The binder covers a mostly helical surface of a polymerase nucleotidyl transferase domain-containing protein from Bacillaceae. Aromatic and aliphatic side chains line much of this surface, with charged residues and short loops around them. The structures are computed, and every change in binding is a prediction, not a measurement.

Target sequence: MGESMDIDKIRKEIIESDTDTIFRNYLNGNDVWYFKVFLGDRDYSSKYDEFKRYVNNKLKIRFNEIAIFGSAKCGFSLSPDNNLSLFREESDIDLALVSRDLYMEFWDQYLKKLYRGEIVNYNKFAKGIFRKFIELDQFPEDIFLYQEWEKLADAEFYQHLQFEFGISHDINYRIFESWDAVENYYKAGISELKRKLEVNI

Starting binder, a minibinder of 83 residues: MEIEWNDRELAAQLKKALEKFLEDFEENPDEDDDFNEYDKEQLKSAISELSDYLDGKNPEFPYDVFSDYYPLFIFLLAFEEFR

A model of the two together, with the target as the first chain:
């Protein structure tokens, strides 16, 4: 049985610590709460490595460019919208995939649609470019590269995750241009969370 | 290809584009987009570096800012309000 989470202690630490310290304490490292506590696997570190190896082989993202973030990483949400809610059955697994090449290929195909006059609203995608990531479920479904991605992340892929690793939660893919982009995204969320928690105290 | 800018013109055009983007960013937040304050601080910092160059407070062209924002810059220039 996993150790219970002390939300009051976590809330105090988030309010009192700077953003870099919070990111380092909860989102850095190779310990993943989902594998260690939720699945309860004795070999959780080895299983997480095996999971990343499988993602590498199937989705063609290099092993060291794959990492779980979000509430699956630390057991609770660092999102400013969720008030430190615990990871649960309805939660998603946030999977960061770092590939400058893939990010630029998605961007190039989106830009081609823009120049053909097929896009009229720039704001949402421009924010993704600014933040240097692409959230795949928000991407236009008629882009060839997105369609190719879905051939790799198919039903057999998800069945294997469930069978081999016990993973039944939905996966949110974010393709980041760099690790700096990953860090900036999650630190921005932590900084806003701190602001919201401070107002409520 | 149709527009060739020297360093000062490049900095001025990038600054203009980022200022407009910041304005739109502040006026049109996504419903679930809670990162606005952090993002605004980064944009303001980039605009400030460009201003320092243009005002002569820093004689060196801010290459890091230009490199960081080049994909956004080219994307925004596809829209008339940014040109």
């Amino acid at each position: 049985m996993g150790e219970s989470m002390d939300i009051d202690k976590i809330r105090k630490e988030i309010i009192e610590s700077d953003t870099d310290t919070i990111f380092r304490n909860y989102l850095n490292g190779n310990d993943v709460w989902y594998f260690k506590v939720f699945l309860g696997d004795r070999d959780y570190s080895s299983k997480y490595d095996e999971f990343k190896r499988y993602v590498n082989n199937k989705l063609k993202i290099r092993f060291n460019e794959i990492a779980i973030f979000g509430s699956a990483k630390c057991g609770f949400s660092l999102s400013p919208d969720n008030n430190l809610s615990l990871f649960r059955e309805e939660s998603d697994i946030d999977l960061a995939l770092v590939s400058r090449d893939l990010y630029m290929e998605f961007w190039d195909q989106y830009l081609k649609k823009l120049y053909r006059g097929e896009i009229v609203n720039y704001n949402k995608f421009a924010k993704g470019i600014f933040r240097k990531f692409i959230e795949l479920d928000q991407f236009p479904e008629d882009i060839f590269l997105y369609q190719e991605w879905e051939k790799l992340a198919d039903a057999e892929f998800y069945q294997h995750l469930q069978f081999e690793f016990g993973i039944s939660h939905d996966i949110n893919y974010r393709i980041f241009e760099s690790w700096d982009a990953v860090e900036n995204y999650y630190k921005a969320g932590i900084s806003e969370l701190k602001r919201k928690l401070e107002v409520n105290i | 290809m149709e527009i060739e800018w020297n360093d000062r013109e490049l900095a001025a055009q990038l600054k203009k584009a980022l200022e407009k983007f910041l304005e739109d960013f502040e006026e049109n937040p996504d419903e679930d987009d809670d990162f606005n304050e952090y993002d605004k601080e980064q944009l303001k910092s980039a605009i400030s570096e460009l201003s320092d160059y243009l005002d002569g407070k820093n004689p060196e062209f801010p290459y890091d800012v230009f490199s960081d924002y080049y994909p956004l810059f080219i994307f925004l220039l596809a829209f008339e309000e940014f040109r």

At the start, the binder's helix 3 lies along the target's Trp107, Leu114, Tyr122 and Ala126. All three binder helices meet the target's Phe130, and the loop before helix 2 reaches toward its Ala188. Each mutant is compared with the parent, the best design up to that point. Mutations are always in the binder.

## Mutant 1: position 69

Changing tyrosine 69 to methionine, in helix 3, leaves the ranking about the same. Both side chains rest against the target's Phe130, so a flexible nonpolar chain seems to serve as well as a ring. The parent keeps tyrosine.

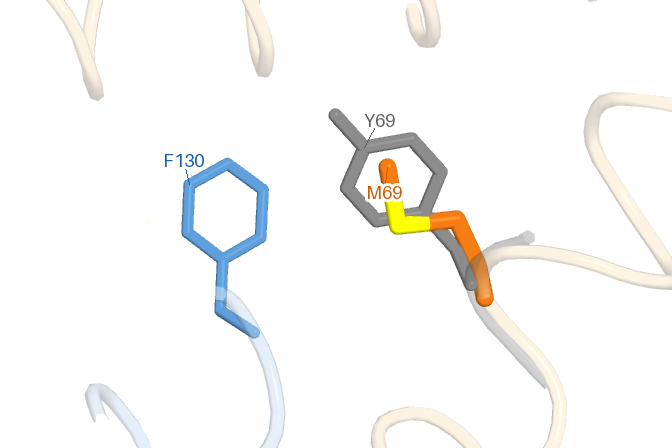
Tyrosine 69 to methionine beside Phe130, with the old side chain gray, the new one orange and the target's residue blue. These views use one predicted model apiece and draw its polar contacts as dashes; the text counts only contacts that most of the models share.

## Mutant 2: positions 25 and 71

Phenylalanine 25 to tryptophan, together with proline 71 to glutamine, ranks far higher. In helix 1, phenylalanine touches only the target's Lys127, while the larger tryptophan also covers Phe130 and Arg131. In helix 3, glutamine keeps proline's contact with the target's Trp107, adds Met104 and Ile129, and hydrogen-bonds to Tyr103. Replacing proline also restores a backbone NH, which may suit the helix. Either mutation could account for the gain, and both enter the parent.

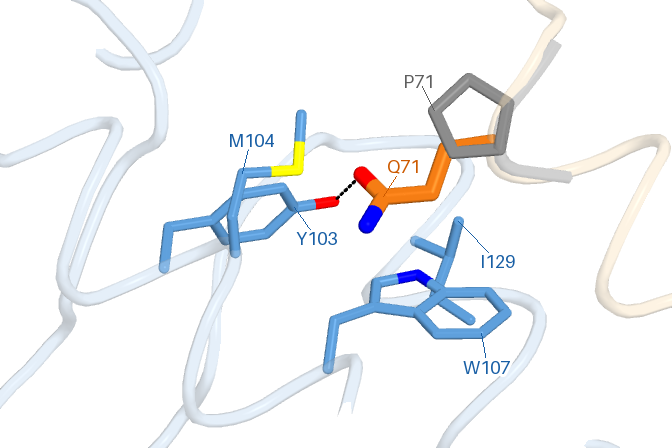
Proline 71 to glutamine, with the target's Tyr103, Met104, Trp107 and Ile129.

## Mutant 3: position 36

The calculation favors asparagine 36 to phenylalanine. At this loop position, asparagine meets only the target's Glu192, whereas the ring also lies against Pro80, Ala188 and Gly189. Small residues like these leave room for a nonpolar group to approach closely, which probably explains the gain. This mutant becomes the parent.

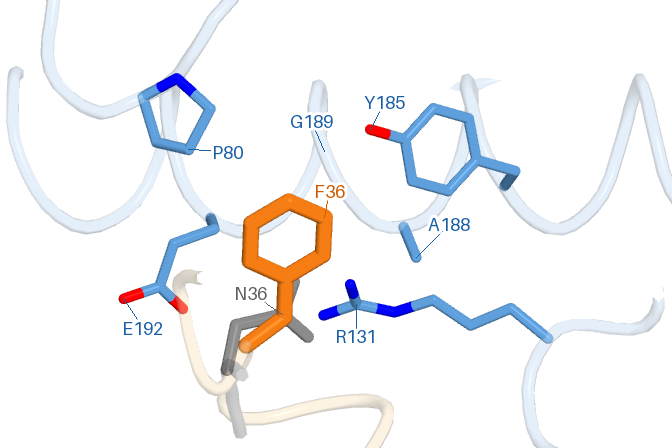
Asparagine 36 to phenylalanine, near the target's Pro80, Ala188, Gly189 and Glu192.

## Mutant 4: position 74

Isoleucine 74 to aspartate is predicted to destabilize the complex. From helix 3, isoleucine sits against the target's Trp107 and Leu111. Aspartate loses both and only grazes Tyr115. The likely cost is the exchange of hydrophobic contact for a carboxylate with no charged partner, and isoleucine stays.

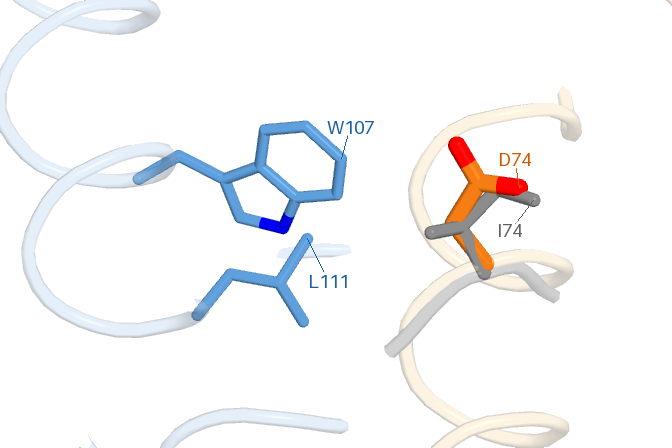
Isoleucine 74 to aspartate, with the target's Trp107 and Leu111.

## Mutant 5: position 42

With glutamine 42 to phenylalanine, in helix 2, the design ranks lower. Glutamine just brushes the target's Phe130, and the ring makes only glancing contact with Phe130 and Asn184. Across the interface, the binder's Gln71 loses its backbone hydrogen bond with the target's Trp107. The ring evidently gains little, though the contacts give no clear cause for the drop. Glutamine is retained.

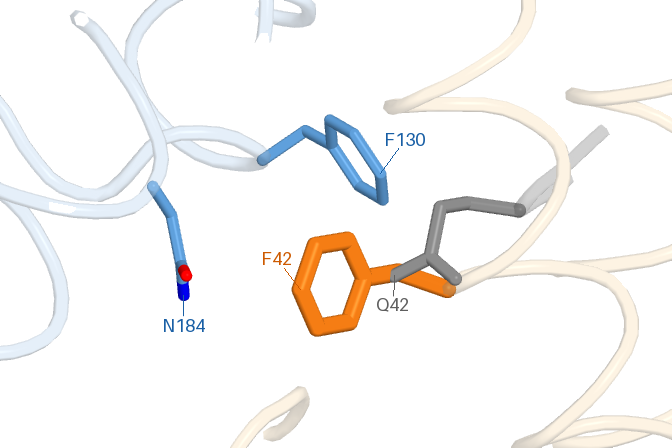
Glutamine 42 to phenylalanine, near the target's Phe130 and Asn184.

## Mutant 6: position 71

The mutant carrying glutamine 71 to methionine is predicted to bind more weakly. In the parent, glutamine touches the target's Met104 and Trp107 and has a backbone hydrogen bond with the latter. Methionine keeps Met104 and gains Ile129, but it loses Trp107, as does the binder's nearby Ile74. Leaving that ring less covered seems to outweigh the new contacts, so the mutation is dropped.

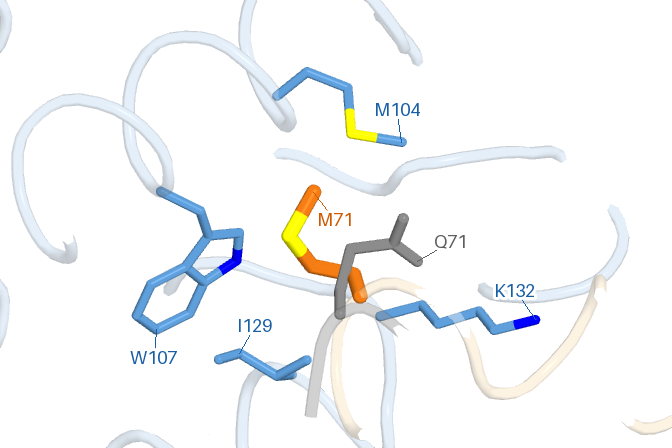
Glutamine 71 to methionine, with the target's Met104, Trp107, Ile129 and Lys132.

## Mutant 7: position 35

Phenylalanine 35 to tyrosine makes no real difference to the rank. In the parent, this loop residue only skims the target's Arg131, while tyrosine settles against Pro80, Arg131, Tyr185 and Gly189. The contacts do not explain why the wider reach brings no benefit. Phenylalanine remains.

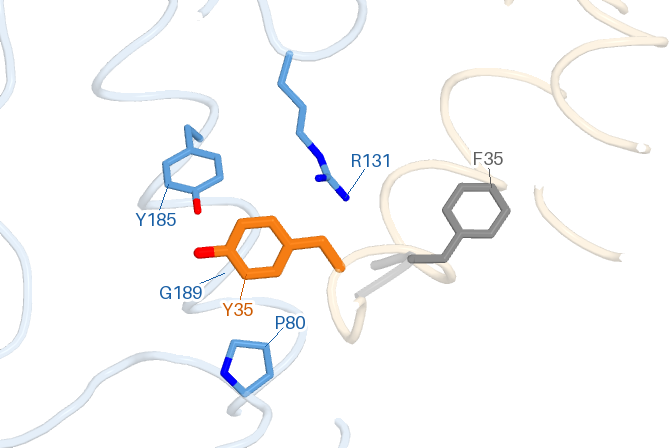
Phenylalanine 35 to tyrosine, among the target's Pro80, Arg131, Tyr185 and Gly189.

## Mutant 8: position 71

Glutamine 71 to aspartate is disfavored by the calculation. The shorter, charged side chain still touches the target's Met104, but the contact and the backbone hydrogen bond with Trp107 are gone. Methionine loses the same interactions, which suggests that reaching Trp107 matters more here than polarity alone. The parent keeps glutamine.

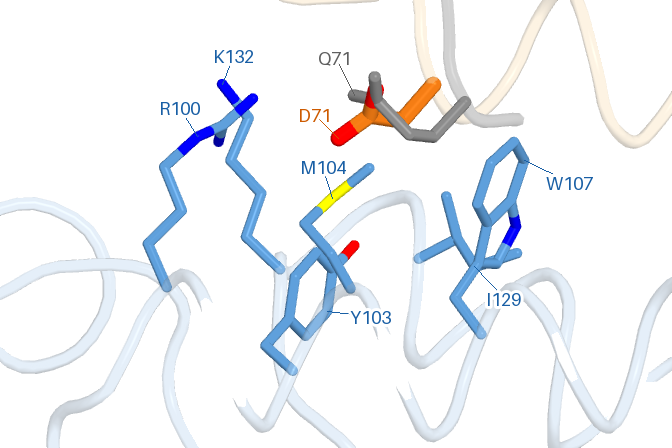
Glutamine 71 to aspartate, with target residues including Tyr103, Met104 and Trp107.

## Mutant 9: position 79

Phenylalanine 79 to alanine, late in helix 3, is predicted to stabilize the complex. The ring touches the target's Leu114 and Tyr122, and alanine keeps only Tyr122. Further back along the helix, the binder's Leu72 regains a contact with the target's Ile129. Removing bulk may let the helix seat better, and alanine is itself a good helix former. Ala79 is carried forward.

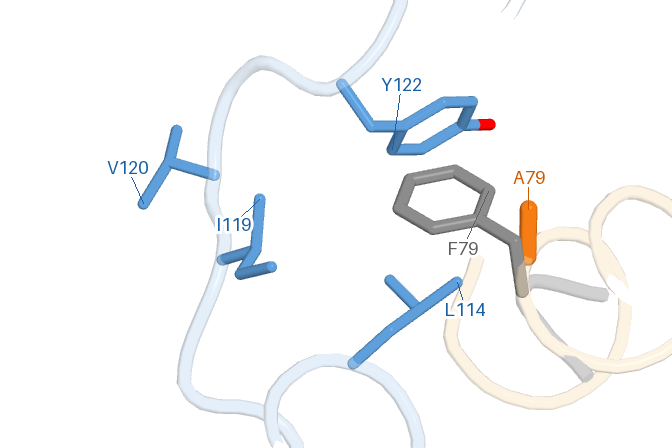
Phenylalanine 79 to alanine, near the target's Leu114, Ile119, Val120 and Tyr122.

## Mutant 10: position 33

Aspartate 33 to methionine ranks level with the parent. This loop residue gives up a salt bridge to the target's Arg131 and lies against Lys127 and Phe133 instead. The two kinds of interaction may be worth about the same here. Aspartate is kept.

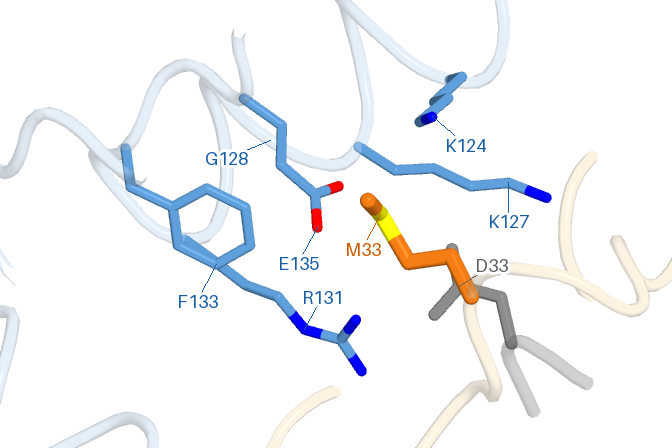
Aspartate 33 to methionine, with target residues including Lys127, Arg131 and Phe133.

## Mutant 11: position 75

Predicted binding is essentially unchanged by phenylalanine 75 to tryptophan. In helix 3, phenylalanine already sits among the target's Tyr110, Leu114, Tyr122, Phe125 and Ala126. Tryptophan adds Leu111, Ile129 and a hydrogen bond to the backbone of Tyr122. The pocket appears to accept either ring without rewarding the larger one, and the parent is unchanged.

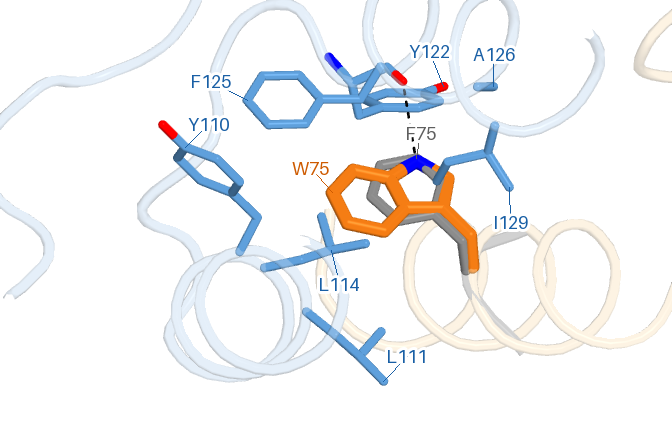
Phenylalanine 75 to tryptophan, surrounded by the target's Tyr110, Leu114, Tyr122, Phe125 and Ile129.

## Mutant 12: positions 4, 69 and 74

This mutant combines glutamate 4 to aspartate, tyrosine 69 to methionine and isoleucine 74 to aspartate, and it ranks worse. Position 4, in a loop, has no lasting contact with the target in either form, and Met69 again rests on the target's Phe130. Asp74 touches the target's Trp107 but loses Leu111. The earlier single mutants point to position 74 as the likely cause. None of these mutations is adopted.

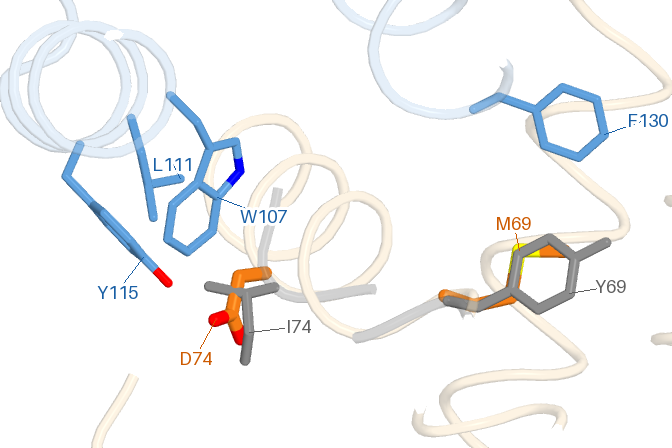
Isoleucine 74 to aspartate and tyrosine 69 to methionine, with the target's Trp107, Leu111, Tyr115 and Phe130.

## Mutant 13: position 67

The calculation is indifferent to serine 67 to aspartate, in helix 3. Serine has no steady partner on the target, and aspartate only just reaches Lys132. The opposite charges form no salt bridge, which may be why nothing is gained. Serine stays.

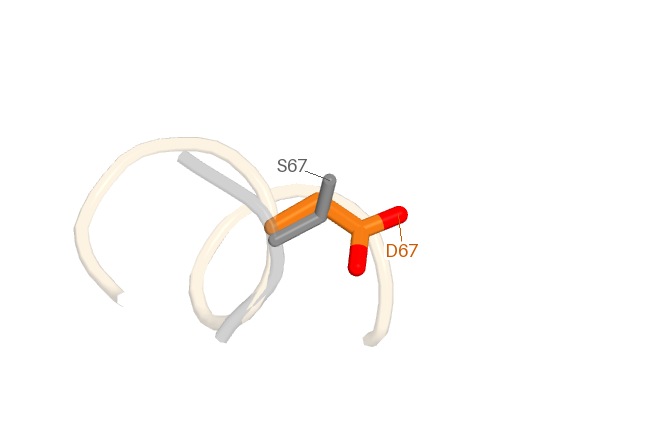
Serine 67 to aspartate, with no target residue close enough to be drawn.

## Mutant 14: positions 42 and 74

Pairing glutamine 42 to histidine with isoleucine 74 to aspartate ranks far lower. Histidine loses glutamine's slight contact with the target's Phe130, and aspartate again keeps Trp107 but not Leu111. The drop is larger than in the earlier Asp74 mutants, so histidine may add a cost, but it is not tested alone. Both mutations are discarded.

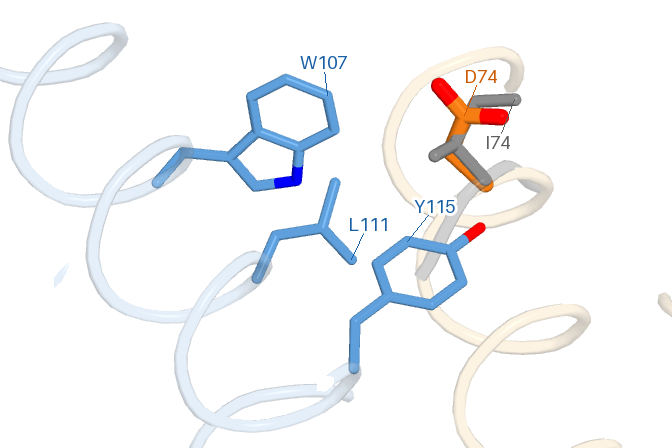
Isoleucine 74 to aspartate, beside the target's Trp107, Leu111 and Tyr115.

## Mutant 15: positions 34, 36 and 82

With aspartate 34 to proline, phenylalanine 36 to isoleucine and phenylalanine 82 to asparagine, the binder is predicted to bind more tightly. In the loop, the binder's Asp34 has a salt bridge to the target's Lys196 and a backbone hydrogen bond with Arg131, but it also sits near the like charge of the target's Asp81. Proline gives up both bonds and rests against Asp81, which plausibly relieves repulsion and stiffens the loop.

Ile36 keeps the target's Ala188 and Glu192 while letting go of Pro80 and Gly189. At the end of helix 3, Asn82 touches the target's Tyr115, as phenylalanine does. The separate contributions are unknown, and the mutations pass into the parent together.

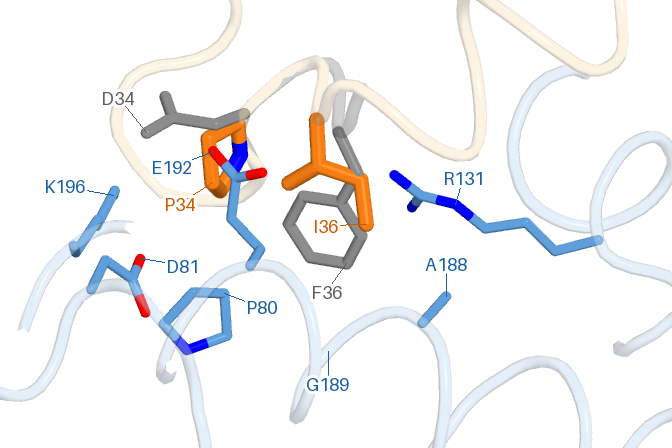
Phenylalanine 36 to isoleucine and aspartate 34 to proline, with the target's Asp81, Arg131, Ala188, Glu192 and Lys196.

## Mutant 16: position 74

On the new parent, isoleucine 74 to aspartate ranks lower. Aspartate holds on to the target's Trp107 but loses Leu111. That loss is shared by every Asp74 mutant, supporting the inference that this site needs a hydrophobic side chain. Isoleucine is retained.

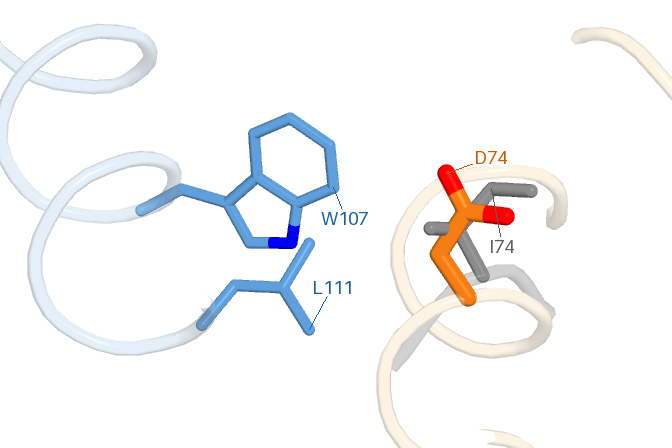
Isoleucine 74 to aspartate, next to the target's Trp107 and Leu111.

## Mutant 17: position 80

Glutamate 80 to aspartate, in helix 3, neither raises nor lowers the rank appreciably. Neither residue has a steady contact with the target, and the charge is the same, so little effect is expected. Glutamate stays.

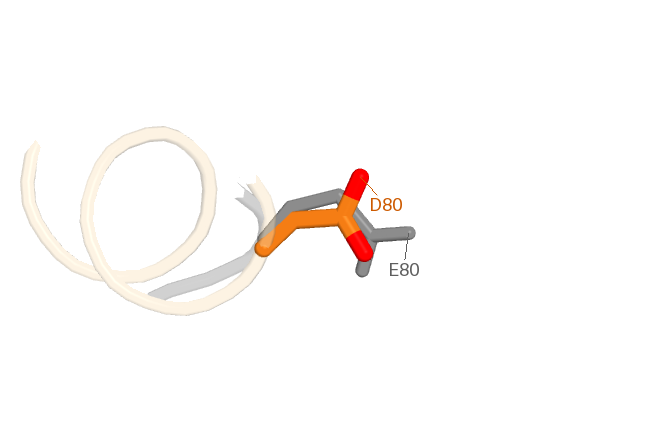
Glutamate 80 to aspartate, with no target residue near enough to be shown.

## What the predictions favor

The best design overall is mutant 15, which ranks far higher than the start and has a confidently predicted interface. It differs from the start at Trp25, Pro34, Ile36, Gln71, Ala79 and Asn82.

Final binder: MEIEWNDRELAAQLKKALEKFLEDWEENPDEDDPFIEYDKEQLKSAISELSDYLDGKNPEFPYDVFSDYYQLFIFLLAAEENR

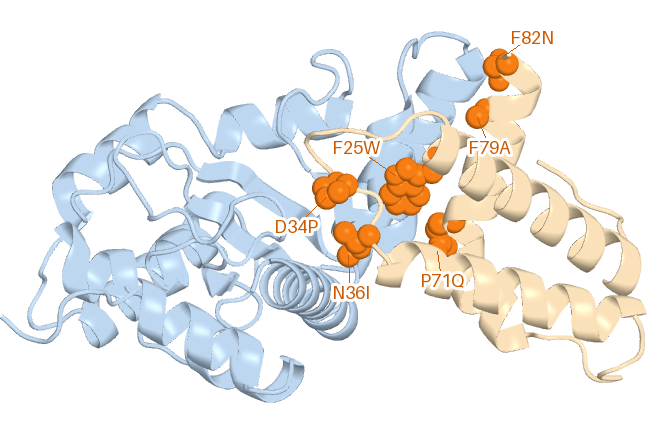
The whole final complex, with the target pale blue, the binder pale orange and side chains that differ from the start as orange spheres.

In the predictions, helix 3 carries much of the interface. They favor glutamine at binder position 71 against the target's Met104 and Trp107, and a hydrophobic residue such as isoleucine at 74 against Trp107 and Leu111. Either phenylalanine or tryptophan suits position 75, in the pocket around the target's Tyr110 and Phe125, while alanine is preferred to phenylalanine at 79.

The target's Phe130 is enclosed by the binder's Phe21, Trp25, Leu43, Tyr69 and Leu72, with methionine also tolerated at 69. The binder's Asp33 and Asp39 pair with the target's Arg131, though the first of these salt bridges is replaceable. In the loop, the predictions favor a nonpolar residue at 36 over the target's Ala188. Trp25 and an uncharged residue at 34 are supported only as parts of combined mutants.

The predictions argue against aspartate at binder position 74, methionine or aspartate at 71, and phenylalanine at 42, with histidine there also suspect. They give no reason to add bulk simply to touch more of the target: the larger rings at 35 and 75 gain nothing, and the smaller side chain at 79 ranks higher.